The target was the RNA polymerase sigma factor SigZ from Clostridia.

Target sequence: MSASGEIASCLKTMIEHLPEKYKEAIMLTEFYELTQKELSERLGLSLSGAKSKVQRARGLLKEMLLGCCHLEFDRLGNIIEYSHKTKDCKFC

Starting minibinder: MSKKEKEKKIIKKLKKEIKKILKKIEKESPEKKEIAKYISIQLKIFPDNPEVVIKYLNAAKKILNQ

Predicted complex (target, then binder):
């Protein structure tokens, strides 16, 4: 299994641990491929409110991923490689 | 055109290419479809510079036809 496959498993678990409103936003936009406009209509939000919710959900995922997975960054912020940071991460 | 504007154009072009490859990966198997969706999420949450986006392009190319 490649490093990308390992990270995919972690992300699945991390998404399941999101607060429900953010999990719903991620699932609808990423997996059911709703546009931001379609999401706003589905959830009864303004377009900007839907965009904000998706951005907050992505921010939470970023924090979880960086806390659990060793993403090798060079000094310029480039991702060099994917690997797990620790076996004790409850999301991996 | 400024350096920052050229960089944004490069990133946009690279992201278009990555999206095309991810769509091909999605057709290969249900497992690869899931991986492609998670790569798409990673691309949206990590820093947006050409070097990072190139690494996602290379990762997507490695997965295609594996």
């Amino acid at each position: 299994m490649s490093a990308s496959g390992e990270i995919a498993s972690c992300l699945k678990t991390m998404i399941e641990h999101l607060p429900e409103k953010y999990k719903e936003a991620i699932m609808l936009t990423e997996f059911y491929e709703l546009t931001q406009k379609e999401l706003s209509e589905r959830l009864g939000l303004s377009l900007s409110g839907a965009k904000s919710k998706v951005q907050r959900a992505r921010g939470l995922l970023k924090e979880m991923l960086l806390g659990c997975c060793h993403l090798e960054f060079d000094r310029l912020g480039n991702i060099i490689e994917y690997s797990h940071k620790t076996k004790d991460c409850k999301f991996c | 055109m400024s350096k920052k504007e050229k960089e944004k154009k490069i990133i946009k072009k690279l992201k278009k290419e990555i999206k095309k490859i991810l769509k091909k990966i999605e057709k290969e198997s249900p497992e690869k479809k899931e991986i492609a969706k998670y790569i798409s999420i990673q691309l949206k949450i990590f820093p947006d510079n050409p070097e990072v986006v190139i690494k996602y392009l290379n990762a997507a190319k490695k997965i295609l036809n594996q």

Every structure and binding outcome described here came from prediction, and none was measured.

The first round made the binder replacements Ser40Arg and Ile41Phe in helix 2. Ser40 had grazed target Glu30, while Ile41 had rested against target Glu30 and Phe31. Upon these replacements, the complex was predicted to form far less readily, and the starting design remained the running best. No reliable pose emerged. Two larger side chains may have crowded a closely fitting surface.

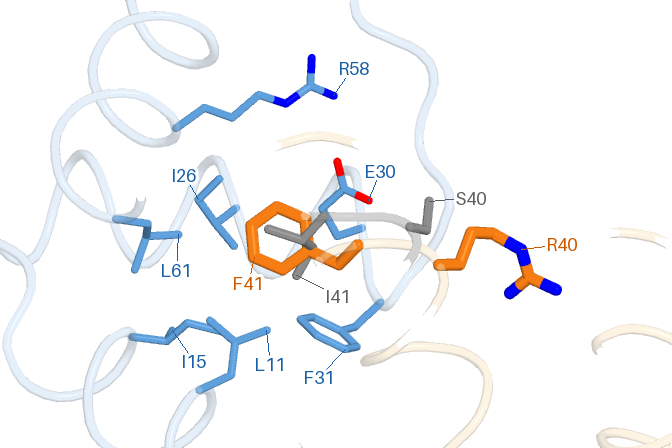
Ile41Phe and Ser40Arg near target Glu30, Phe31 and Arg58, with old side chains gray, new ones orange and target residues blue. Each close-up shows one of several predicted models, with close polar atoms joined by dashes; the text goes by what most predictions agree on, which may be fewer bonds.

Round two combined Ile45Asp with Asn49Thr. Ile45 had nestled among target Arg58, Leu61 and Lys62, whereas the binder's loop residue Asn49 had no lasting partner. Carrying both, the modelled complex appeared far less stable than the running best. The binder could not be placed with confidence, plausibly because burying aspartate against leucine and the hydrocarbon stems of basic residues would cost it its hydration.

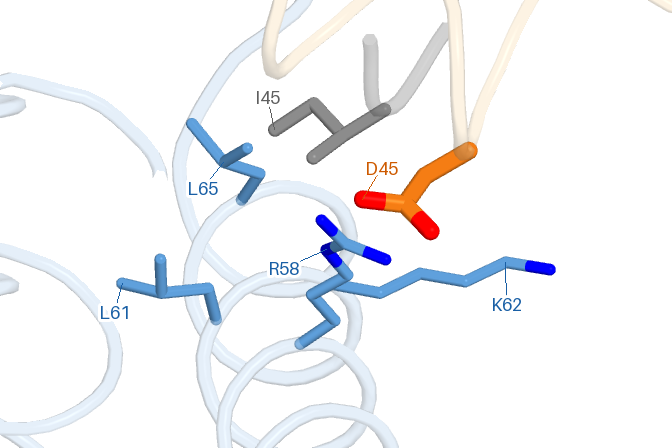
Ile45Asp beside target Arg58, Leu61 and Lys62.

Round three tried Ile45Tyr at the same patch, along with Ile35Gln at a helix 2 position lacking steady target contact. The variant's predicted grip was far looser than before. Its pose was uncertain. Tyrosine may have been too bulky, or glutamine may have disturbed the binder's own packing.

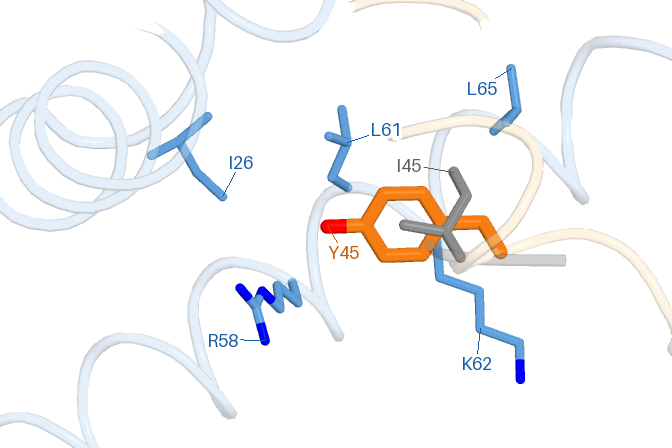
Ile45Tyr near target Ile26, Arg58, Leu61 and Lys62.

Round four paired Ile45Trp with Gln42Thr, which shortened a side chain that had lain against target Ile7. The computed binding outlook was likely negative. Again no dependable pose was found. The result suggested that hydrophobicity without the right shape was insufficient at binder position 45, although the threonine could have contributed.

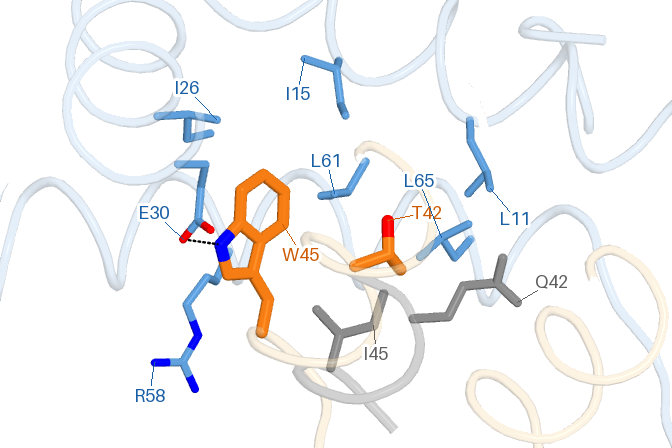
Ile45Trp and Gln42Thr amid target Leu11, Ile26, Arg58 and Leu61.

Round five introduced Asn49Thr in the loop and Glu51Gln in helix 3, where neither original residue had steadily engaged the target. Under these replacements, predicted binding was essentially unaffected, and they were not kept. Thr49 brushed target Asn78 and Gln51 leaned on target Leu76, but binder Lys23 lost its salt bridge to target Glu33. The gains and the loss may have cancelled.

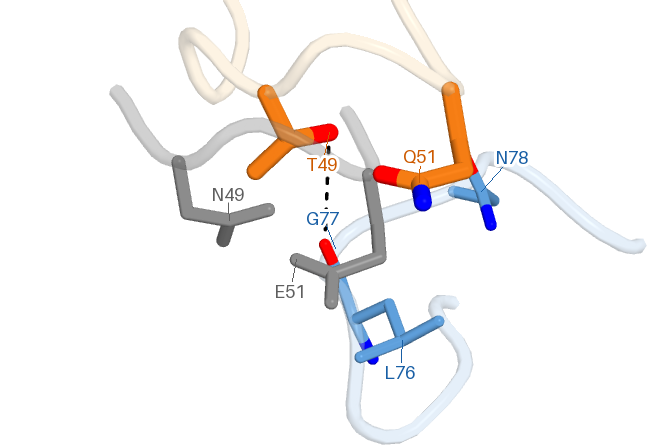
Glu51Gln and Asn49Thr by target Leu76, Gly77 and Asn78.

Round six brought Glu26Arg, Lys37Ala, Gln42Leu and Lys55Phe. Glu26, in helix 1, had faced the like charge of target Glu33. Lys37 had formed a salt bridge with that glutamate and touched target Phe31. Gln42 had met target Ile7, and Lys55 target Asn78 and Ile79. Upon these replacements, the complex was predicted to form more readily, and this variant became the running best.

In a shifted pose, Arg26 formed a salt bridge with target Glu33 and a hydrogen bond to the backbone of target Glu30. Ala37 still touched target Phe31, Leu42 reached target Ile7 and Leu11, and Phe55 settled among target Ser4, Phe73, Gly77 and Ile79. Binder Ser40 gained a hydrogen bond to target Glu30, and binder Glu51 and Val52 met target Arg75 and Phe73, respectively. Binder Lys23 let go of target Glu33, and binder Phe46 of target Leu71. Turning repulsion into attraction and extending the nonpolar contact probably helped, though no single replacement could be credited.

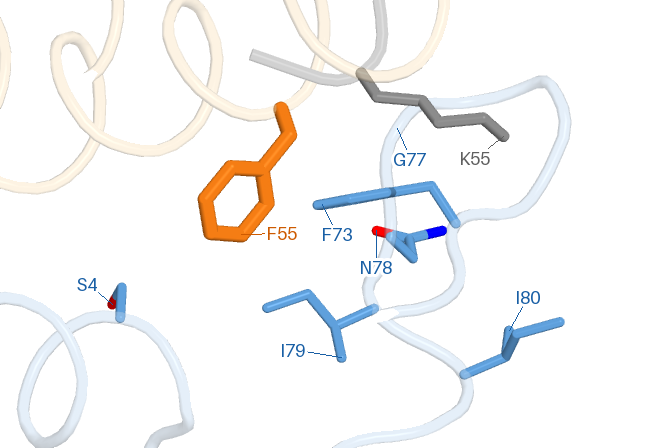
Lys55Phe among target Ser4, Phe73, Gly77 and Ile79.

Round seven applied Arg26Ala and Glu51Asp to this new design. Arg26 had held target Glu30 and Glu33, and Glu51 had lain along target Asp74 and Arg75. Carrying the pair, the modelled complex appeared less stable than the running best. Ala26 made no lasting contact, and binder Ser40 lost its hydrogen bond. Asp51 moved to target Gly77 and Asn78, hydrogen bonding to the latter's backbone, which apparently could not make up for the missing arginine.

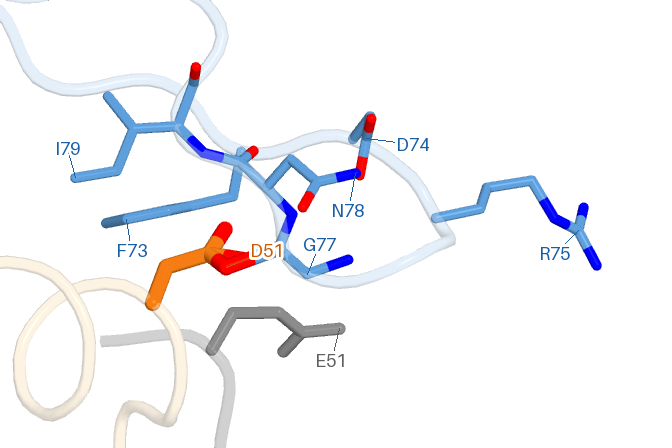
Glu51Asp near target Asp74, Arg75, Gly77 and Asn78.

Round eight made Lys33Trp and Ile45Gln. Binder Lys33 had only skimmed target Phe31 and Glu33, while Ile45 had pressed on target Leu61 and Lys62. This variant's computed grip was much looser than before. It yielded no trustworthy pose. A polar amide may have suited the nonpolar patch poorly, with the tryptophan's part unknown.

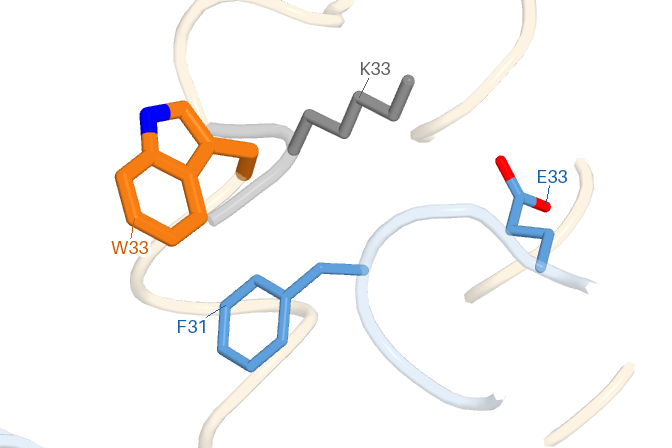
Lys33Trp, laid onto the earlier design's pose, beside target Phe31 and Glu33.

Round nine joined Ile45Tyr to Glu51Ser, altering the side chains that had met target Leu61 and Lys62 and target Asp74 and Arg75, respectively. The predicted binding outlook was strongly negative. No new contacts could be assigned reliably, but the tyrosine shared with round three again suggested a poor steric fit.

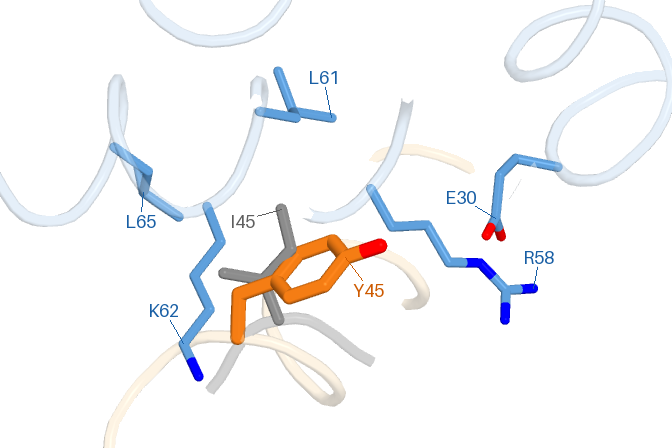
Ile45Tyr near target Glu30, Arg58, Leu61 and Lys62.

Round ten put Ile45Trp at the same target patch and added Asp48Arg at a loop position with no regular target partner. Under these replacements, predicted binding was far worse. The binder's placement was unresolved. An oversized indole was a plausible cause, though the charge reversal could also have mattered.

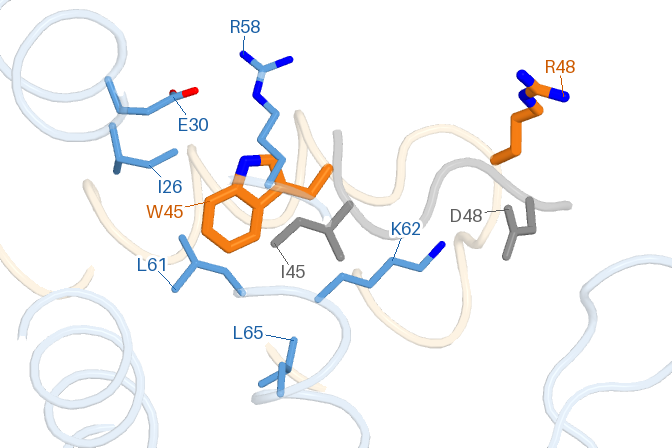
Ile45Trp and Asp48Arg with target Arg58, Leu61, Lys62 and Leu65.

Round eleven tested Ala37Leu and Phe46Tyr. Ala37 had touched target Phe31, and the binder's loop residue Phe46 had covered target Lys62, Leu65 and Leu66. Upon these replacements, the complex was expected to form less readily. Leu37 stayed on target Phe31, while Tyr46 contacted target Leu65 and Leu71. Binder Tyr38 left target Ile15, and binder Ser40 lost its hydrogen bond, hinting that the added bulk had nudged helix 2 out of place.

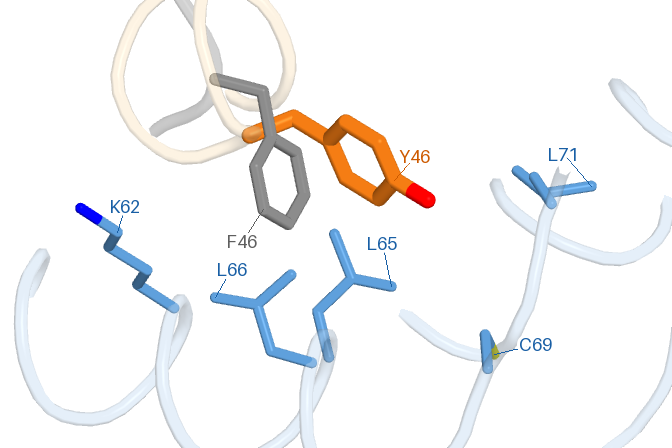
Phe46Tyr among target Lys62, Leu65, Leu66 and Leu71.

Round twelve combined Lys33Gln, Ser40Thr, Ile45Arg and Glu51Trp. Lys33 had been marginal to the interface and Ser40 had hydrogen bonded to target Glu30. Ile45 had met target Leu61 and Lys62, and Glu51 target Asp74 and Arg75. Carrying all four, the modelled complex appeared far less stable than the running best. No credible pose resulted. Arginine near target Arg58 and Lys62 may have been repelled, although the other replacements clouded that reading.

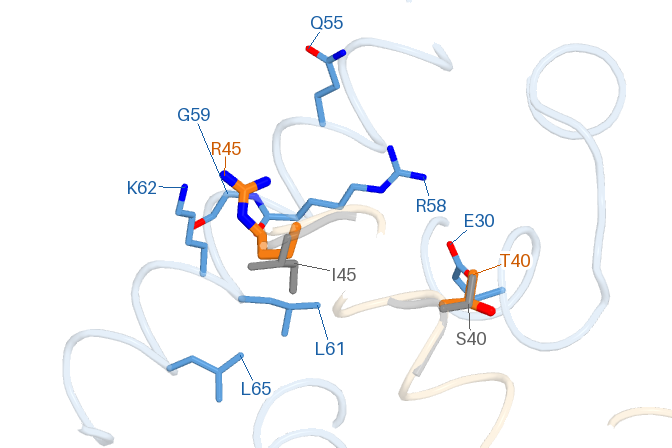
Ile45Arg and Ser40Thr, laid onto the earlier design's pose, near target Glu30, Arg58, Leu61 and Lys62.

Round thirteen made Arg26Tyr and Phe55Leu. Arg26 had engaged target Glu30 and Glu33, and Phe55 had spanned target Ser4, Phe73, Gly77 and Ile79. The variant's predicted grip was looser than before. Tyr26 kept the backbone hydrogen bond and the packing but could form no salt bridge. Leu55 had no steady contact, and binder Glu51 parted from target Arg75. The lost charge, the lost reach of the phenyl ring, or both probably accounted for the decline.

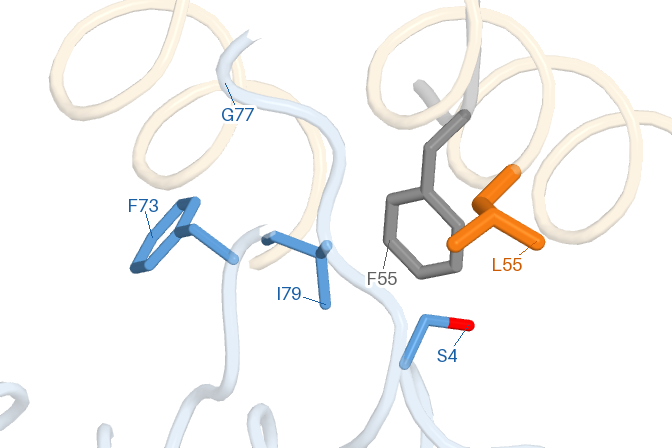
Phe55Leu opposite target Ser4, Phe73, Gly77 and Ile79.

Round fourteen introduced Ala37Arg and Ser40Ala, where the old residues had touched target Phe31 and hydrogen bonded to target Glu30, respectively. The computed binding outlook was sharply negative. With no convincing pose, the cause stayed unclear. Alanine could not keep the side-chain hydrogen bond, and arginine may have fitted the shifted interface poorly, even though the starting design had accommodated lysine there.

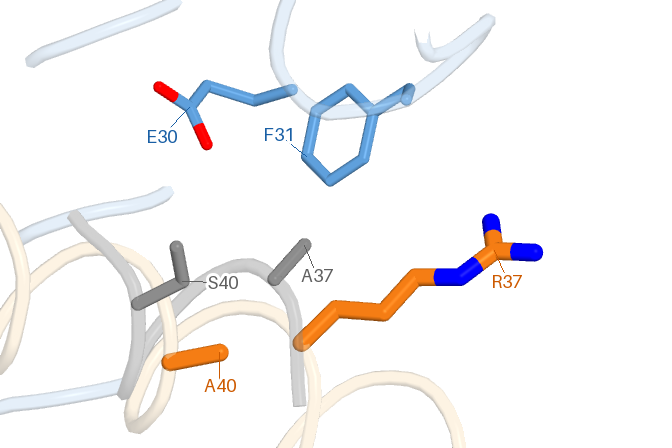
Ala37Arg and Ser40Ala beside target Glu30 and Phe31.

Round fifteen brought Glu34Leu, Tyr38Gln, Phe46Trp and Glu51Asp. Glu34 had formed a salt bridge with target Lys12, and Tyr38 had lain across target Ala8, Leu11, Lys12, Ile15 and Phe31. Phe46 had covered target Lys62, Leu65 and Leu66, and Glu51 had met target Asp74 and Arg75. Under these replacements, predicted binding was worse. Leu34 touched target Phe31 and Trp46 met target Leu65 and Leu71, while Gln38 and Asp51 made only glancing contacts. Losing an ion pair and a broad nonpolar contact likely outweighed the new packing.

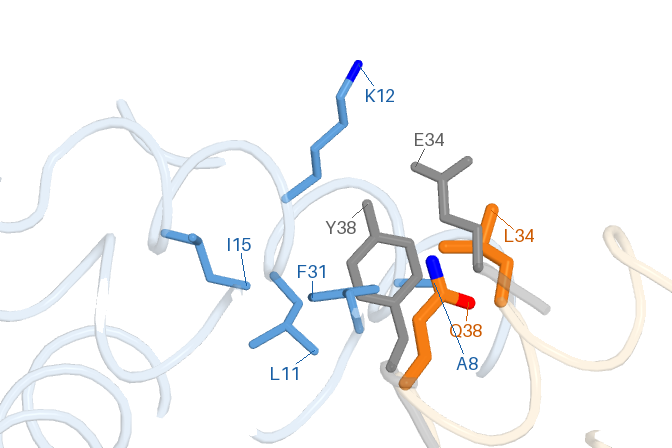
Tyr38Gln and Glu34Leu near target Ala8, Leu11, Lys12 and Phe31.

Round sixteen made Pro50Leu and Tyr56Leu in helix 3, at positions that had no consistent contact with the target. Upon these replacements, the complex was predicted to form far more readily, and both were carried into the running best. Neither leucine engaged the target. Elsewhere, binder Ala37 gained target Glu30, binder Glu51 traded target Arg75 for Phe73, and binder Leu42 left target Ile7. These small changes did not explain so large a gain. The leucines may instead have steadied helix 3 or the binder's core.

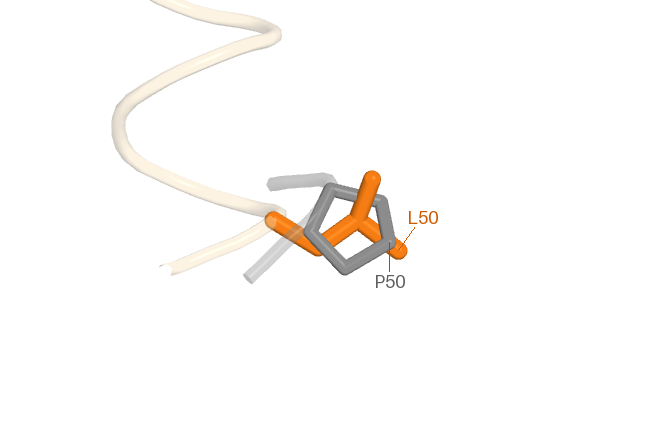
Pro50Leu, with no target residue near enough to be drawn.

Round seventeen paired Ile54Ala with Ala59Phe. Ile54 had rested on target Leu76 and Gly77, while Ala59 had lacked a steady partner. Carrying both, the modelled complex appeared about as stable as the running best, which was retained. Ala54 only grazed its former neighbours, Phe59 reached target Ser4, and binder Phe55 gained target Ile7. Packing added in one place may have offset packing removed in another.

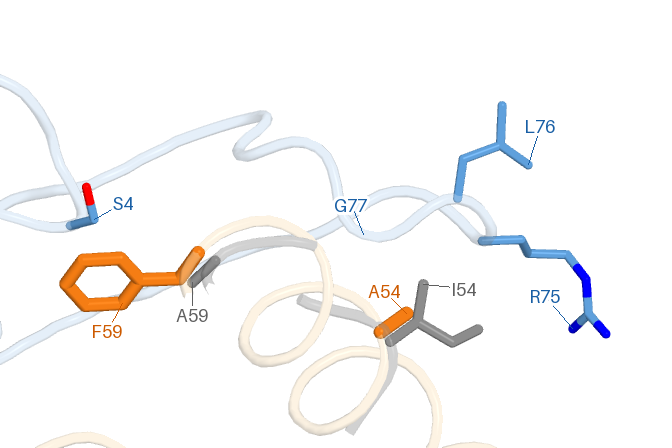
Ile54Ala and Ala59Phe with target Ser4, Leu76 and Gly77.

Round eighteen combined Ala59Phe with Tyr38Leu. In the running best, Tyr38 had contacted target Leu11, Lys12 and Phe31, and Ala59 had remained unengaged. This variant's predicted grip was tighter than before, and it became the running best. Leu38 kept those partners and added target Ala8, while Phe59 lay on target Ser4 and Ala8. Binder Glu34 packed against target Lys12 and binder Lys62 hydrogen bonded to target Ser2, although binder Asn58 lost its bond to the backbone of target Leu76. Together, the replacements seemed to fit the target's first helix more closely.

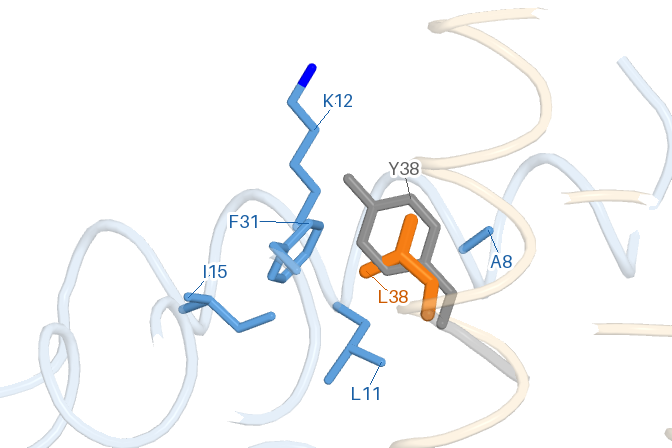
Tyr38Leu among target Ala8, Leu11, Lys12 and Phe31.

That design was the best overall and was predicted to bind far better than the start. It carried Glu26Arg, Lys37Ala, Tyr38Leu, Gln42Leu, Pro50Leu, Lys55Phe, Tyr56Leu and Ala59Phe.

Final sequence: MSKKEKEKKIIKKLKKEIKKILKKIRKESPEKKEIAALISILLKIFPDNLEVVIFLLNFAKKILNQ

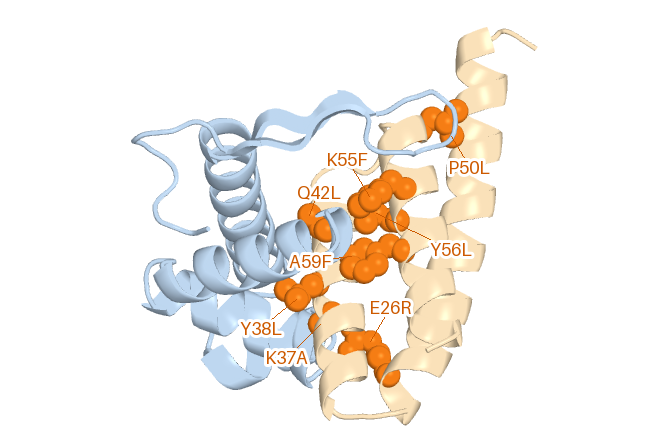
The whole final complex, with the target pale blue, the binder pale orange and side chains that differ from the start as orange spheres.

The predictions favored a largely nonpolar face on binder helix 2. A small Ala37 and aliphatic Leu38, Ile41 and Leu42 covered the surface around target Leu11 and Phe31, while Ile45 and the adjoining Phe46 met target Leu61, Lys62 and Leu66. On binder helix 3, they favored phenyl rings at position 55, reaching target Phe73 and Ile79, and at position 59, over target Ser4 and Ala8, with leucines at 50 and 56 outside the interface. The preferred polar residues complemented the target's charges: binder Arg26 faced target Glu33, binder Glu34 faced target Lys12, and binder Ser40 and Lys44 faced target Glu30.

The predictions disfavored every variant that replaced binder Ile45, whether with a charged, polar or aromatic residue. They also went against variants that removed Arg26, replaced Ser40, enlarged Ala37, Ile41 or Phe46, shortened Phe55, or put glutamine at binder position 38. Because replacements always came in groups, each preference remained an inference, with the most consistent support for keeping isoleucine at binder position 45.